Design review of a nanobody against a DUF1027 domain protein

The binder covers an acidic, partly hydrophobic surface of the target, a DUF1027 domain-containing protein from the Terrabacteria group. This surface takes in the N-terminal strand, a helix with its neighboring loops, and the C-terminal tail. All structures and binding effects described here come from computational prediction, not laboratory measurement.

Target sequence: MIIETEVGSFEIVKNYRDAFDITKFVERYVDVAFDRYTYIVGDMASDILRLRGFSQDPKGVNGYKKIPDYINESCNHNCPFYVLKRIKKEQVKV

Starting nanobody: QVQLQESGGGLVQAGGSLRLSCAASGNRLSRFANGWYRQAPGKERELVAGIRRKGETNYADSVKGRFTISRDNAKNTVYLQMNSLKPEDTAVYYCAVTVLLRSSSGEPLNYWGQGTQVTVSS

Predicted structure:
């Protein structure tokens, strides 16, 4: 599913246990923290939405290949989570 | 939970002015696109004015130069200044917060106020 929001256009790559809430996502989004990242992971590990950015560079400290390890460490007891991939605006077909 | 309350509607003579207000709770309006819509009897709801998160505005052709949208982030309130009112502007005016602008599989997602009546007499 592809969405356009005030903070960017995204593909919802994963939405485990229907975790994605667009209103809360946009409320928590901070431009300087997330604009540089291609991937954004949201999780509900402590019943509060937490956002984390991951880059398209797989070898970096914040590389997207770290997402599974992040989820395993942060999402104890099968917590709801989602993964968004930032896309270019012209890729959103209406 | 987002809640929107419009105020400032009423009866006004043609050529007059009104200022609508939309106070929001449960969200920060500055994080979203905001808009004013109107619906006259027997017609579909139409966008009148919009303001983007970063402040860019847009207007329906029928109101350009007469209506101005603005936002006061400290008061969490969006305004519609309506000048040079015409009988054709008679409608229920709705404040909206847009959380989903577009999607590949669904309609835009808006939160709506209850509406405020504007009646312009000739």
């Amino acid at each position: 599913m592809i969405i356009e929001t005030e903070v960017g256009s995204f593909e919802i790559v994963k939405n485990y246990r229907d975790a994605f809430d667009i209103t809360k996502f946009v409320e928590r989004y901070v431009d300087v923290a997330f604009d540089r990242y291609t991937y954004i992971v949201g999780d509900m590990a402590s019943d509060i939405l937490r956002l984390r950015g991951f880059s398209q560079d797989p070898k970096g400290v914040n590389g997207y290949k770290k997402i599974p390890d992040y989820i395993n460490e942060s999402c104890n007891h099968n917590c709801p989570f989602y993964v968004l991939k930032r896309i270019k605006k012209e890729q959103v077909k209406v | 939970q987002v809640q929107l309350q419009e105020s400032g509607g009423g009866l006004v003579q043609a050529g007059g002015s009104l200022r609508l207000s939309c106070a929001a709770s449960g969200n920060r309006l500055s994080r979203f696109a905001n808009g004013w819509y109107r619906q006259a009897p027997g017609k579909e709801r139409e966008l009148v004015a919009g303001i983007r998160r970063k402040g860019e505005t847009n207007y329906a052709d029928s109101v350009k130069g007469r209506f101005t949208i603005s936002r006061d982030n400290a008061k969490n309130t969006v305004y519609l200044q309506m000048n040079s009112l015409k009988p054709e502007d008679t409608a229920v005016y709705y404040c909206a917060v847009t959380v989903l602008l577009r999607s590949s599989s669904g309609e835009p997602l808006n939160y709506w106020g209850q509406g405020t009546q504007v009646t312009v007499s000739s």

Numbering runs sequentially along each chain, without an antibody scheme. Initially, the binder's CDR3 lies along the target strand, with backbone hydrogen bonds from Leu101 and Arg102 to target Glu4 and from Ser104 to target Ile2. CDR1 meets the helix, while CDR2 arginines pair with target Glu6 and Asp31. Each mutant is made from the working design, the best so far, and compared with it.

Mutant 1. It would seem from the prediction that R31L, V99N and S105M lower affinity. In the binder, Arg31 hydrogen-bonds to the backbone of target Tyr29, Val99 rests against target Ile22 and Thr23, and Ser105 only grazes target Met1. The mutant cannot be placed reliably, so its contacts are unknown, but leucine cannot make that side-chain bond and asparagine may suit the partly nonpolar helix patch poorly.

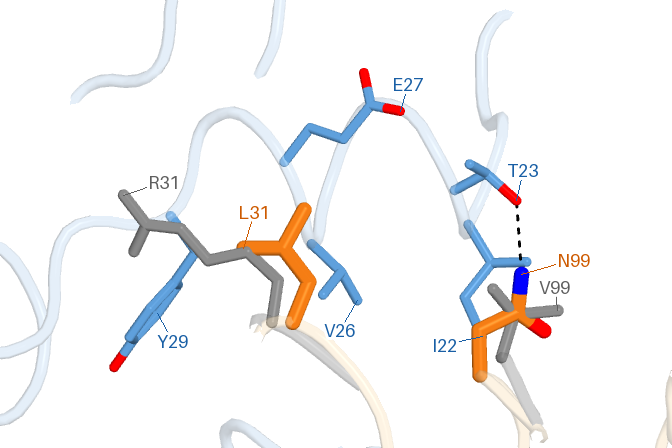
V99N and R31L near target Ile22, Thr23 and Tyr29, with old side chains gray, new ones orange and target residues blue. In every panel, a dashed line is a polar contact in that particular model; the description keeps to bonds found in a majority of the models.

Mutant 2. In simulations of the complex, the mutant with V99M and L101N is predicted to bind far less favorably than the working design. Binder Leu101 lies across target Glu4, Thr5 and Glu6, and asparagine offers less nonpolar surface there. Methionine at 99 stays hydrophobic but is longer than valine. No dependable binding geometry emerges, and either substitution could be responsible.

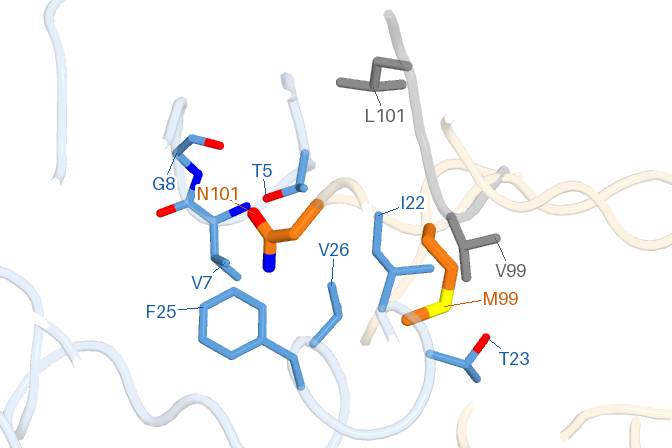
L101N and V99M, overlaid on the earlier pose, near target Thr5, Val7, Ile22 and Thr23.

Mutant 3. Once V99L and L101R are in the sequence, affinity is predicted to be much lower. Arginine might seem a match for target Glu4 and Glu6, yet the complex becomes uncertain. Binder position 101 may need nonpolar contact more than charge, though the larger residue at 99 could also interfere.

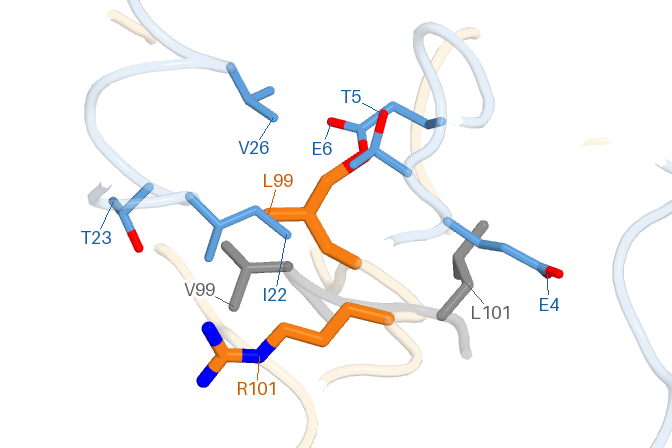
L101R and V99L beside target Glu4, Thr5, Glu6, Ile22 and Thr23.

Mutant 4. With R53H, L100N and S104V, binding is expected to fall sharply, and no clear docking arrangement remains. Binder Arg53 bonds to target Glu6 and forms a salt bridge with target Asp31, which the shorter, mostly neutral histidine is unlikely to reproduce. Asparagine puts a polar group where binder Leu100 meets target Ile3 and Ile22, and valine lacks the hydroxyl that binder Ser104 offers the backbone of target Ile2.

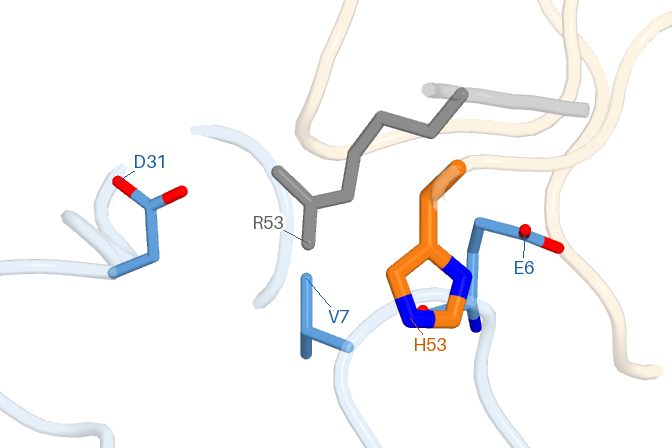
R53H with target Glu6, Val7 and Asp31.

Mutant 5. The mutant with R31H and V99N should, by prediction, bind far less tightly than the working design. Its position on the target is unresolved. The recurrence of V99N casts suspicion on a polar residue against target Ile22, but both mutants carrying it also give up binder Arg31 and its bond to target Tyr29.

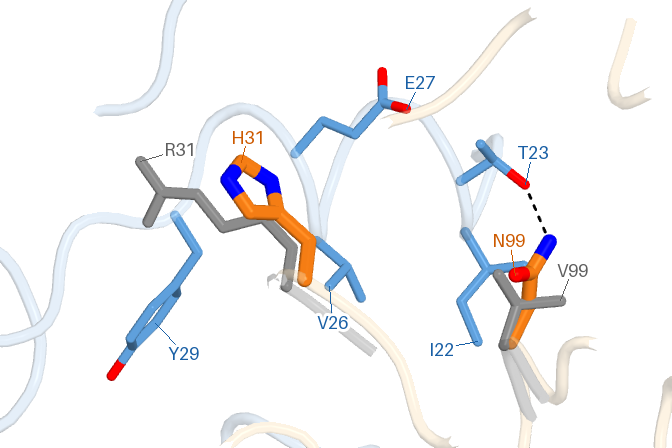
V99N and R31H near target Ile22, Thr23, Glu27 and Tyr29.

Mutant 6. A33G and R53T appear to leave predicted affinity lower, with no trustworthy placement of the binder. Glycine removes the methyl group with which binder Ala33 touches target Glu6. Threonine at 53 is short and uncharged, so it cannot supply the salt bridge to target Asp31.

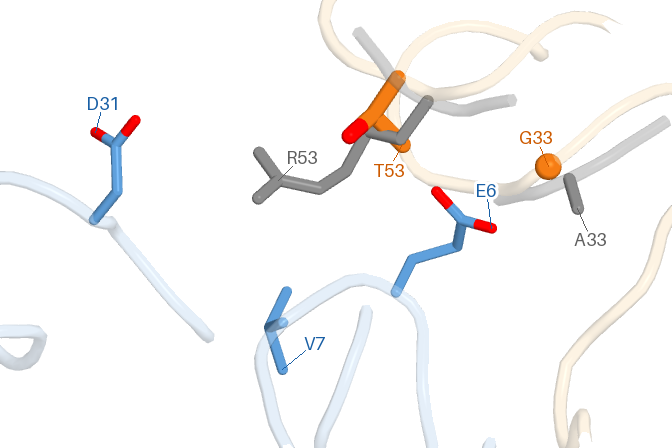
R53T and A33G near target Glu6, Val7 and Asp31.

Mutant 7. In the modelled complex, L101V and R102D make binding much less favorable, and the orientation is uncertain. Binder Arg102 forms a salt bridge with target Glu4 and touches target Val94, so aspartate probably turns attraction into repulsion. That reversal obscures whether the smaller valine is acceptable at 101.

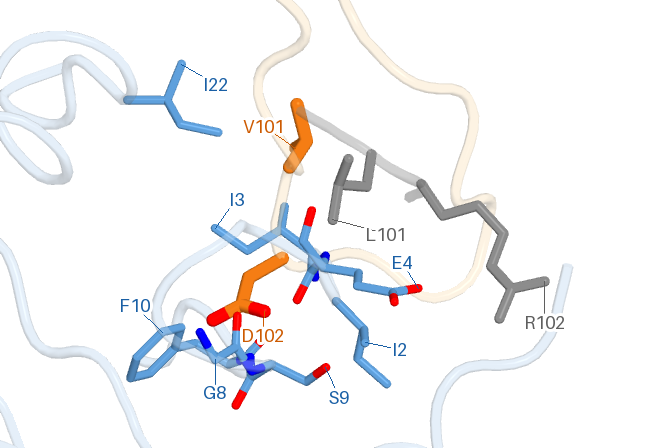
L101V and R102D, overlaid on the earlier pose, near target Ile2, Ile3, Glu4 and Phe10.

Mutant 8. Once R31Y and A33Y are present, affinity is predicted to be higher. Binder Tyr31 trades the bond to target Tyr29 for contact with target Glu27, and Tyr33 keeps the contact with target Glu6. Elsewhere in the binder, Asn27 gains a hydrogen bond to target Glu27, Lys54 forms a salt bridge with target Asp35, and the Arg53 side chain switches from the backbone of target Glu6 to that of Tyr29. The benefit may come from this wider adjustment. This becomes the working design.

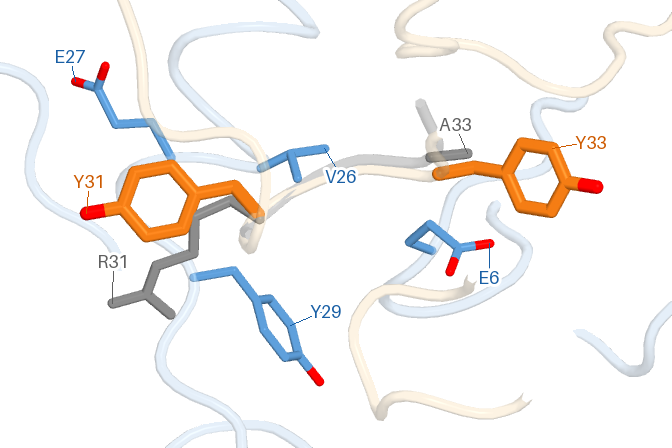
R31Y and A33Y with target Glu6, Val26, Glu27 and Tyr29.

Mutant 9. With Y33S and V99P, binding is expected to decrease. Binder Ser33 still touches target Glu6, but Pro99 keeps only target Thr23 and loses Ile22. Binder Lys54 also loses its salt bridge to target Asp35. A hydrogen bond from binder Tyr111 to target Thr23 returns, apparently without making up the difference.

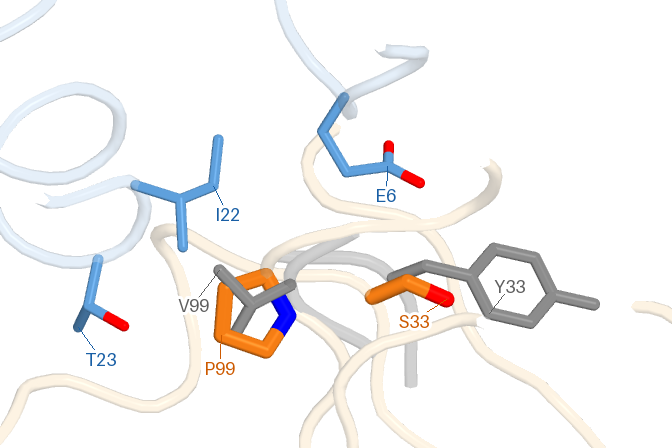
V99P and Y33S near target Glu6, Ile22 and Thr23.

Mutant 10. The mutant with L101R and S104K should bind far less tightly, according to the model, which finds no settled complex. Both substitutions affect binder residues that pair with the target strand, at Glu4 and Ile2. Long charged side chains may disturb that pairing despite the acidic surroundings.

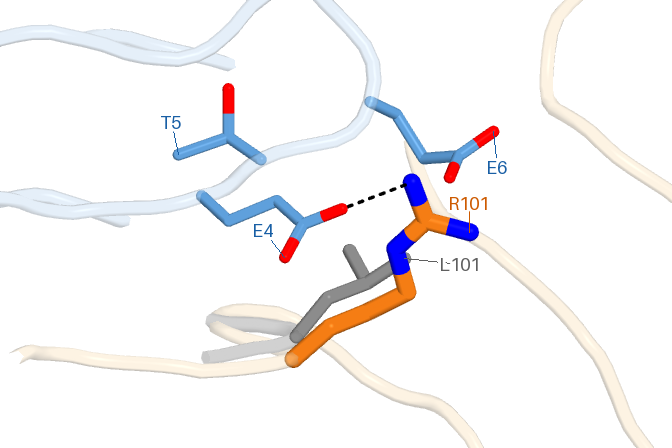
L101R beside target Glu4, Thr5 and Glu6.

Mutant 11. P108S and N110K would seem to raise predicted affinity. Neither CDR3 position touches the target consistently, before or after, so direct contacts do not explain the gain. Binder Arg52 is no longer near the like-charged target Lys89, which may help, as might altered loop flexibility. Both substitutions are carried forward.

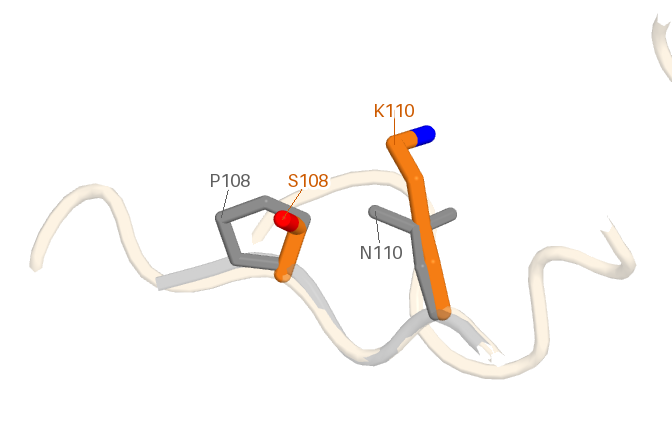
N110K and P108S, with no target residue close enough to be drawn.

Mutant 12. In simulations, the mutant with L101F and L109R is predicted to bind far less favorably and to sit differently on the target. Binder Phe101 has no lasting contact, having lost the backbone bond to target Glu4 and the contact with Thr5. Binder residue 109 moves from grazing target Ile22 and Thr23 to grazing Glu27. The aromatic ring may be too bulky, although the new arginine could also drive the shift.

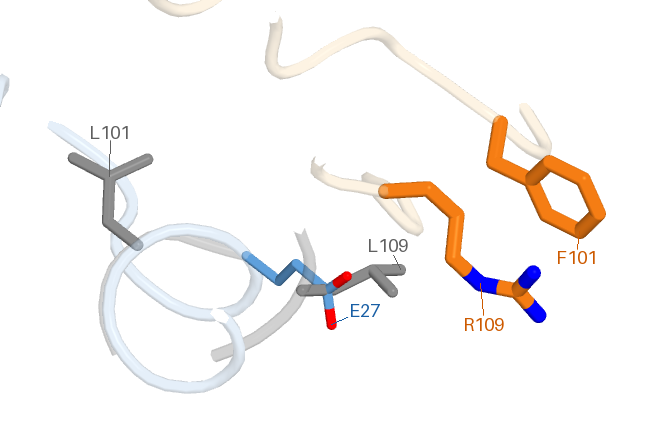
L101F and L109R near target Glu27, with the old binder overlaid on the new pose.

Mutant 13. Once L29I, L101I and Y111W are introduced, computed affinity is higher. Binder Ile101 preserves the backbone bond to target Glu4 and the contacts with Glu4 and Thr5, while also reaching target Val94. Binder Trp111 rests against target Thr23, which tyrosine had only brushed, and Phe32 gains contact with target Glu27. Ile29, like the leucine before it, stays off the interface. Better nonpolar fit is a plausible cause, and all three substitutions enter the working design.

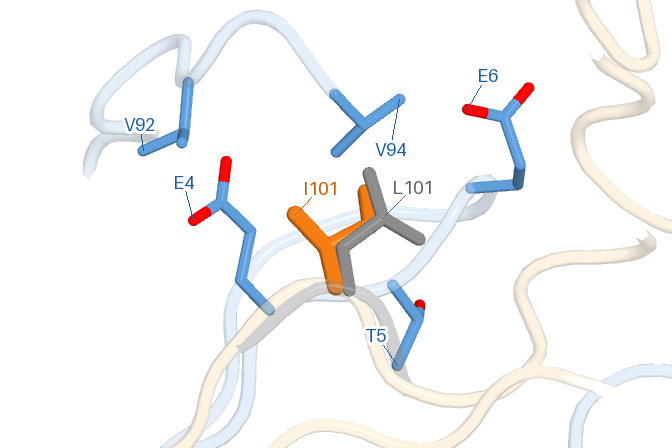
L101I among target Glu4, Thr5, Glu6, Val92 and Val94.

Mutant 14. With R53N and L100I, binding is expected to drop steeply. Binder Asn53 keeps its backbone bond and contact with target Glu6, but loses arginine's contact with Val7, its bonds to the Val26 and Tyr29 backbones, and the Asp31 salt bridge. Binder Ile100 retains target Ile22 but not Ile3. The binder's Phe32, Tyr33 and Lys54 also lose contacts, suggesting a general loosening.

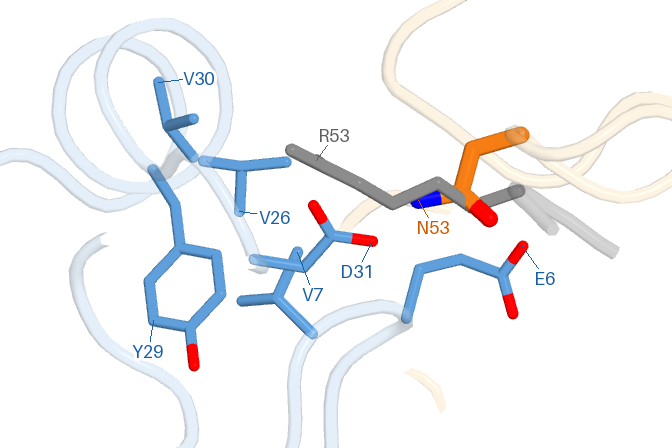
R53N with target Glu6, Val7, Val26, Tyr29 and Asp31.

Mutant 15. The mutant with R53E and L100V should bind much less tightly in the model, and its placement is unreliable. Glutamate brings negative charge to a site lined by target Asp31 and backbone carbonyls, which probably repel it. Valine at binder position 100 may be too short to span target Ile3 and Ile22.

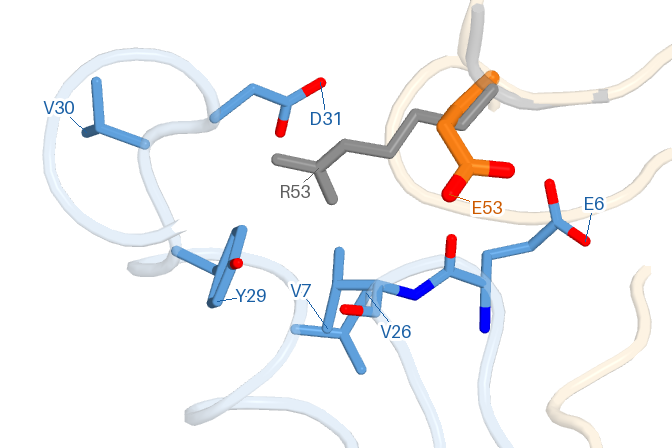
R53E, overlaid on the earlier pose, near target Glu6, Val26, Tyr29 and Asp31.

Mutant 16. N27H and I101N appear to leave modelled affinity far lower. Binder His27 keeps the hydrogen bond to target Glu27, but Asn101 abandons target Glu4, Thr5 and Val94 for Ile22. Binder Leu100 shifts from target Ile3 to Glu6 and Val92, while Tyr33 and Arg53 lose contact with Glu6. A new bond from binder Arg52 to target Val92 does not compensate. The displaced CDR3 points to I101N as the likelier cause.

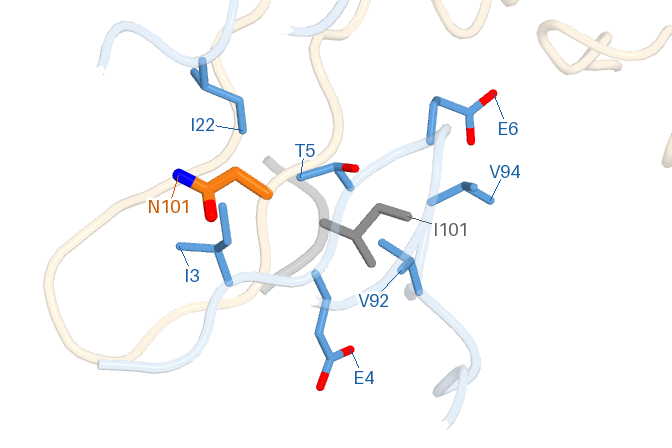
I101N with target Glu4, Thr5, Ile22 and Val94.

Mutant 17. In simulations, the mutant with F32Y and T98L is predicted to bind more favorably than the working design. Binder Tyr32 keeps its ring against target Val26 and Glu27 and adds a hydrogen bond to Glu27. Binder Leu98 reaches target Val94, where threonine had no regular contact. Binder Arg52 gains contact with target Gln91 and a bond to the Val92 backbone, and binder Asn27 settles against Glu27, although Tyr33 leaves target Glu6. Either substitution may contribute, and both are kept.

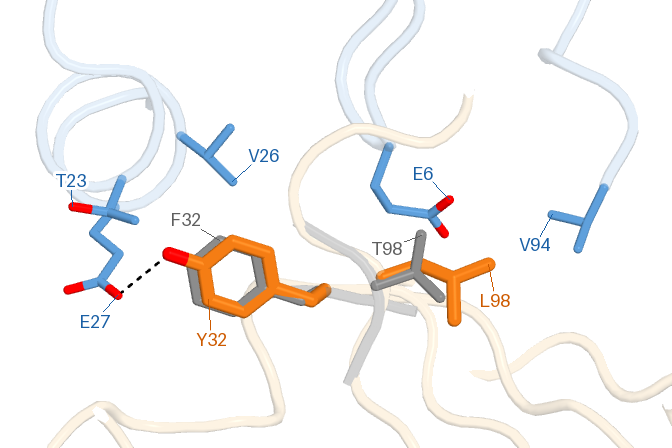
F32Y and T98L near target Val26, Glu27 and Val94.

Mutant 17 is the best design overall, with a confidently modelled interface and far better predicted binding than the start. It carries L29I, R31Y, F32Y, A33Y, T98L, L101I, P108S, N110K and Y111W.

Final sequence: QVQLQESGGGLVQAGGSLRLSCAASGNRISYYYNGWYRQAPGKERELVAGIRRKGETNYADSVKGRFTISRDNAKNTVYLQMNSLKPEDTAVYYCAVLVLIRSSSGESLKWWGQGTQVTVSS

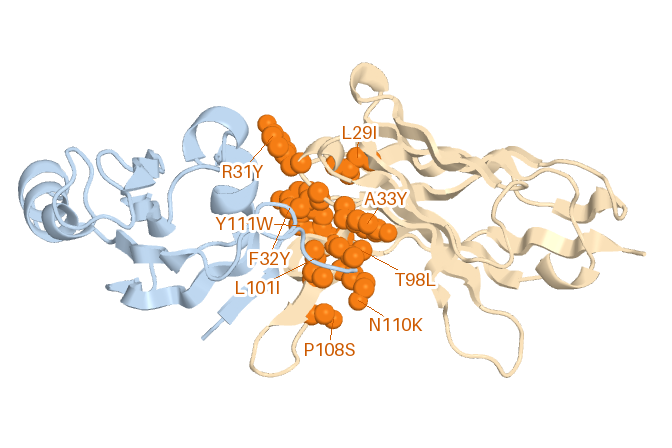
The final complex, with the target pale blue, the binder pale orange and side chains differing from the start as orange spheres.

The predictions favor a CDR3 paired with the target strand at Ile2 and Glu4, with serine at binder position 104, arginine at 102 and a leucine-sized aliphatic residue at 101. Isoleucine there also reaches the target's tail, as do binder Leu98 and Tyr33. Binder Val99 and Leu100 cover target Ile22 and Ile3. Along the helix, the favored residues are binder Tyr31 and Tyr32 at target Glu27 and Trp111 at Thr23. CDR2 is best kept basic, with Arg52 facing target Glu6, Lys54 facing Asp35, and Arg53 reaching Asp31 and nearby backbone carbonyls.

The predictions disfavor acidic residues at binder positions 53 and 102, shorter replacements for Arg53, and polar, charged or aromatic residues at 101. Every mutant that replaces Val99 or Leu100 also fares worse. Because substitutions always come in groups, these preferences are inferences, best supported where different combinations agree.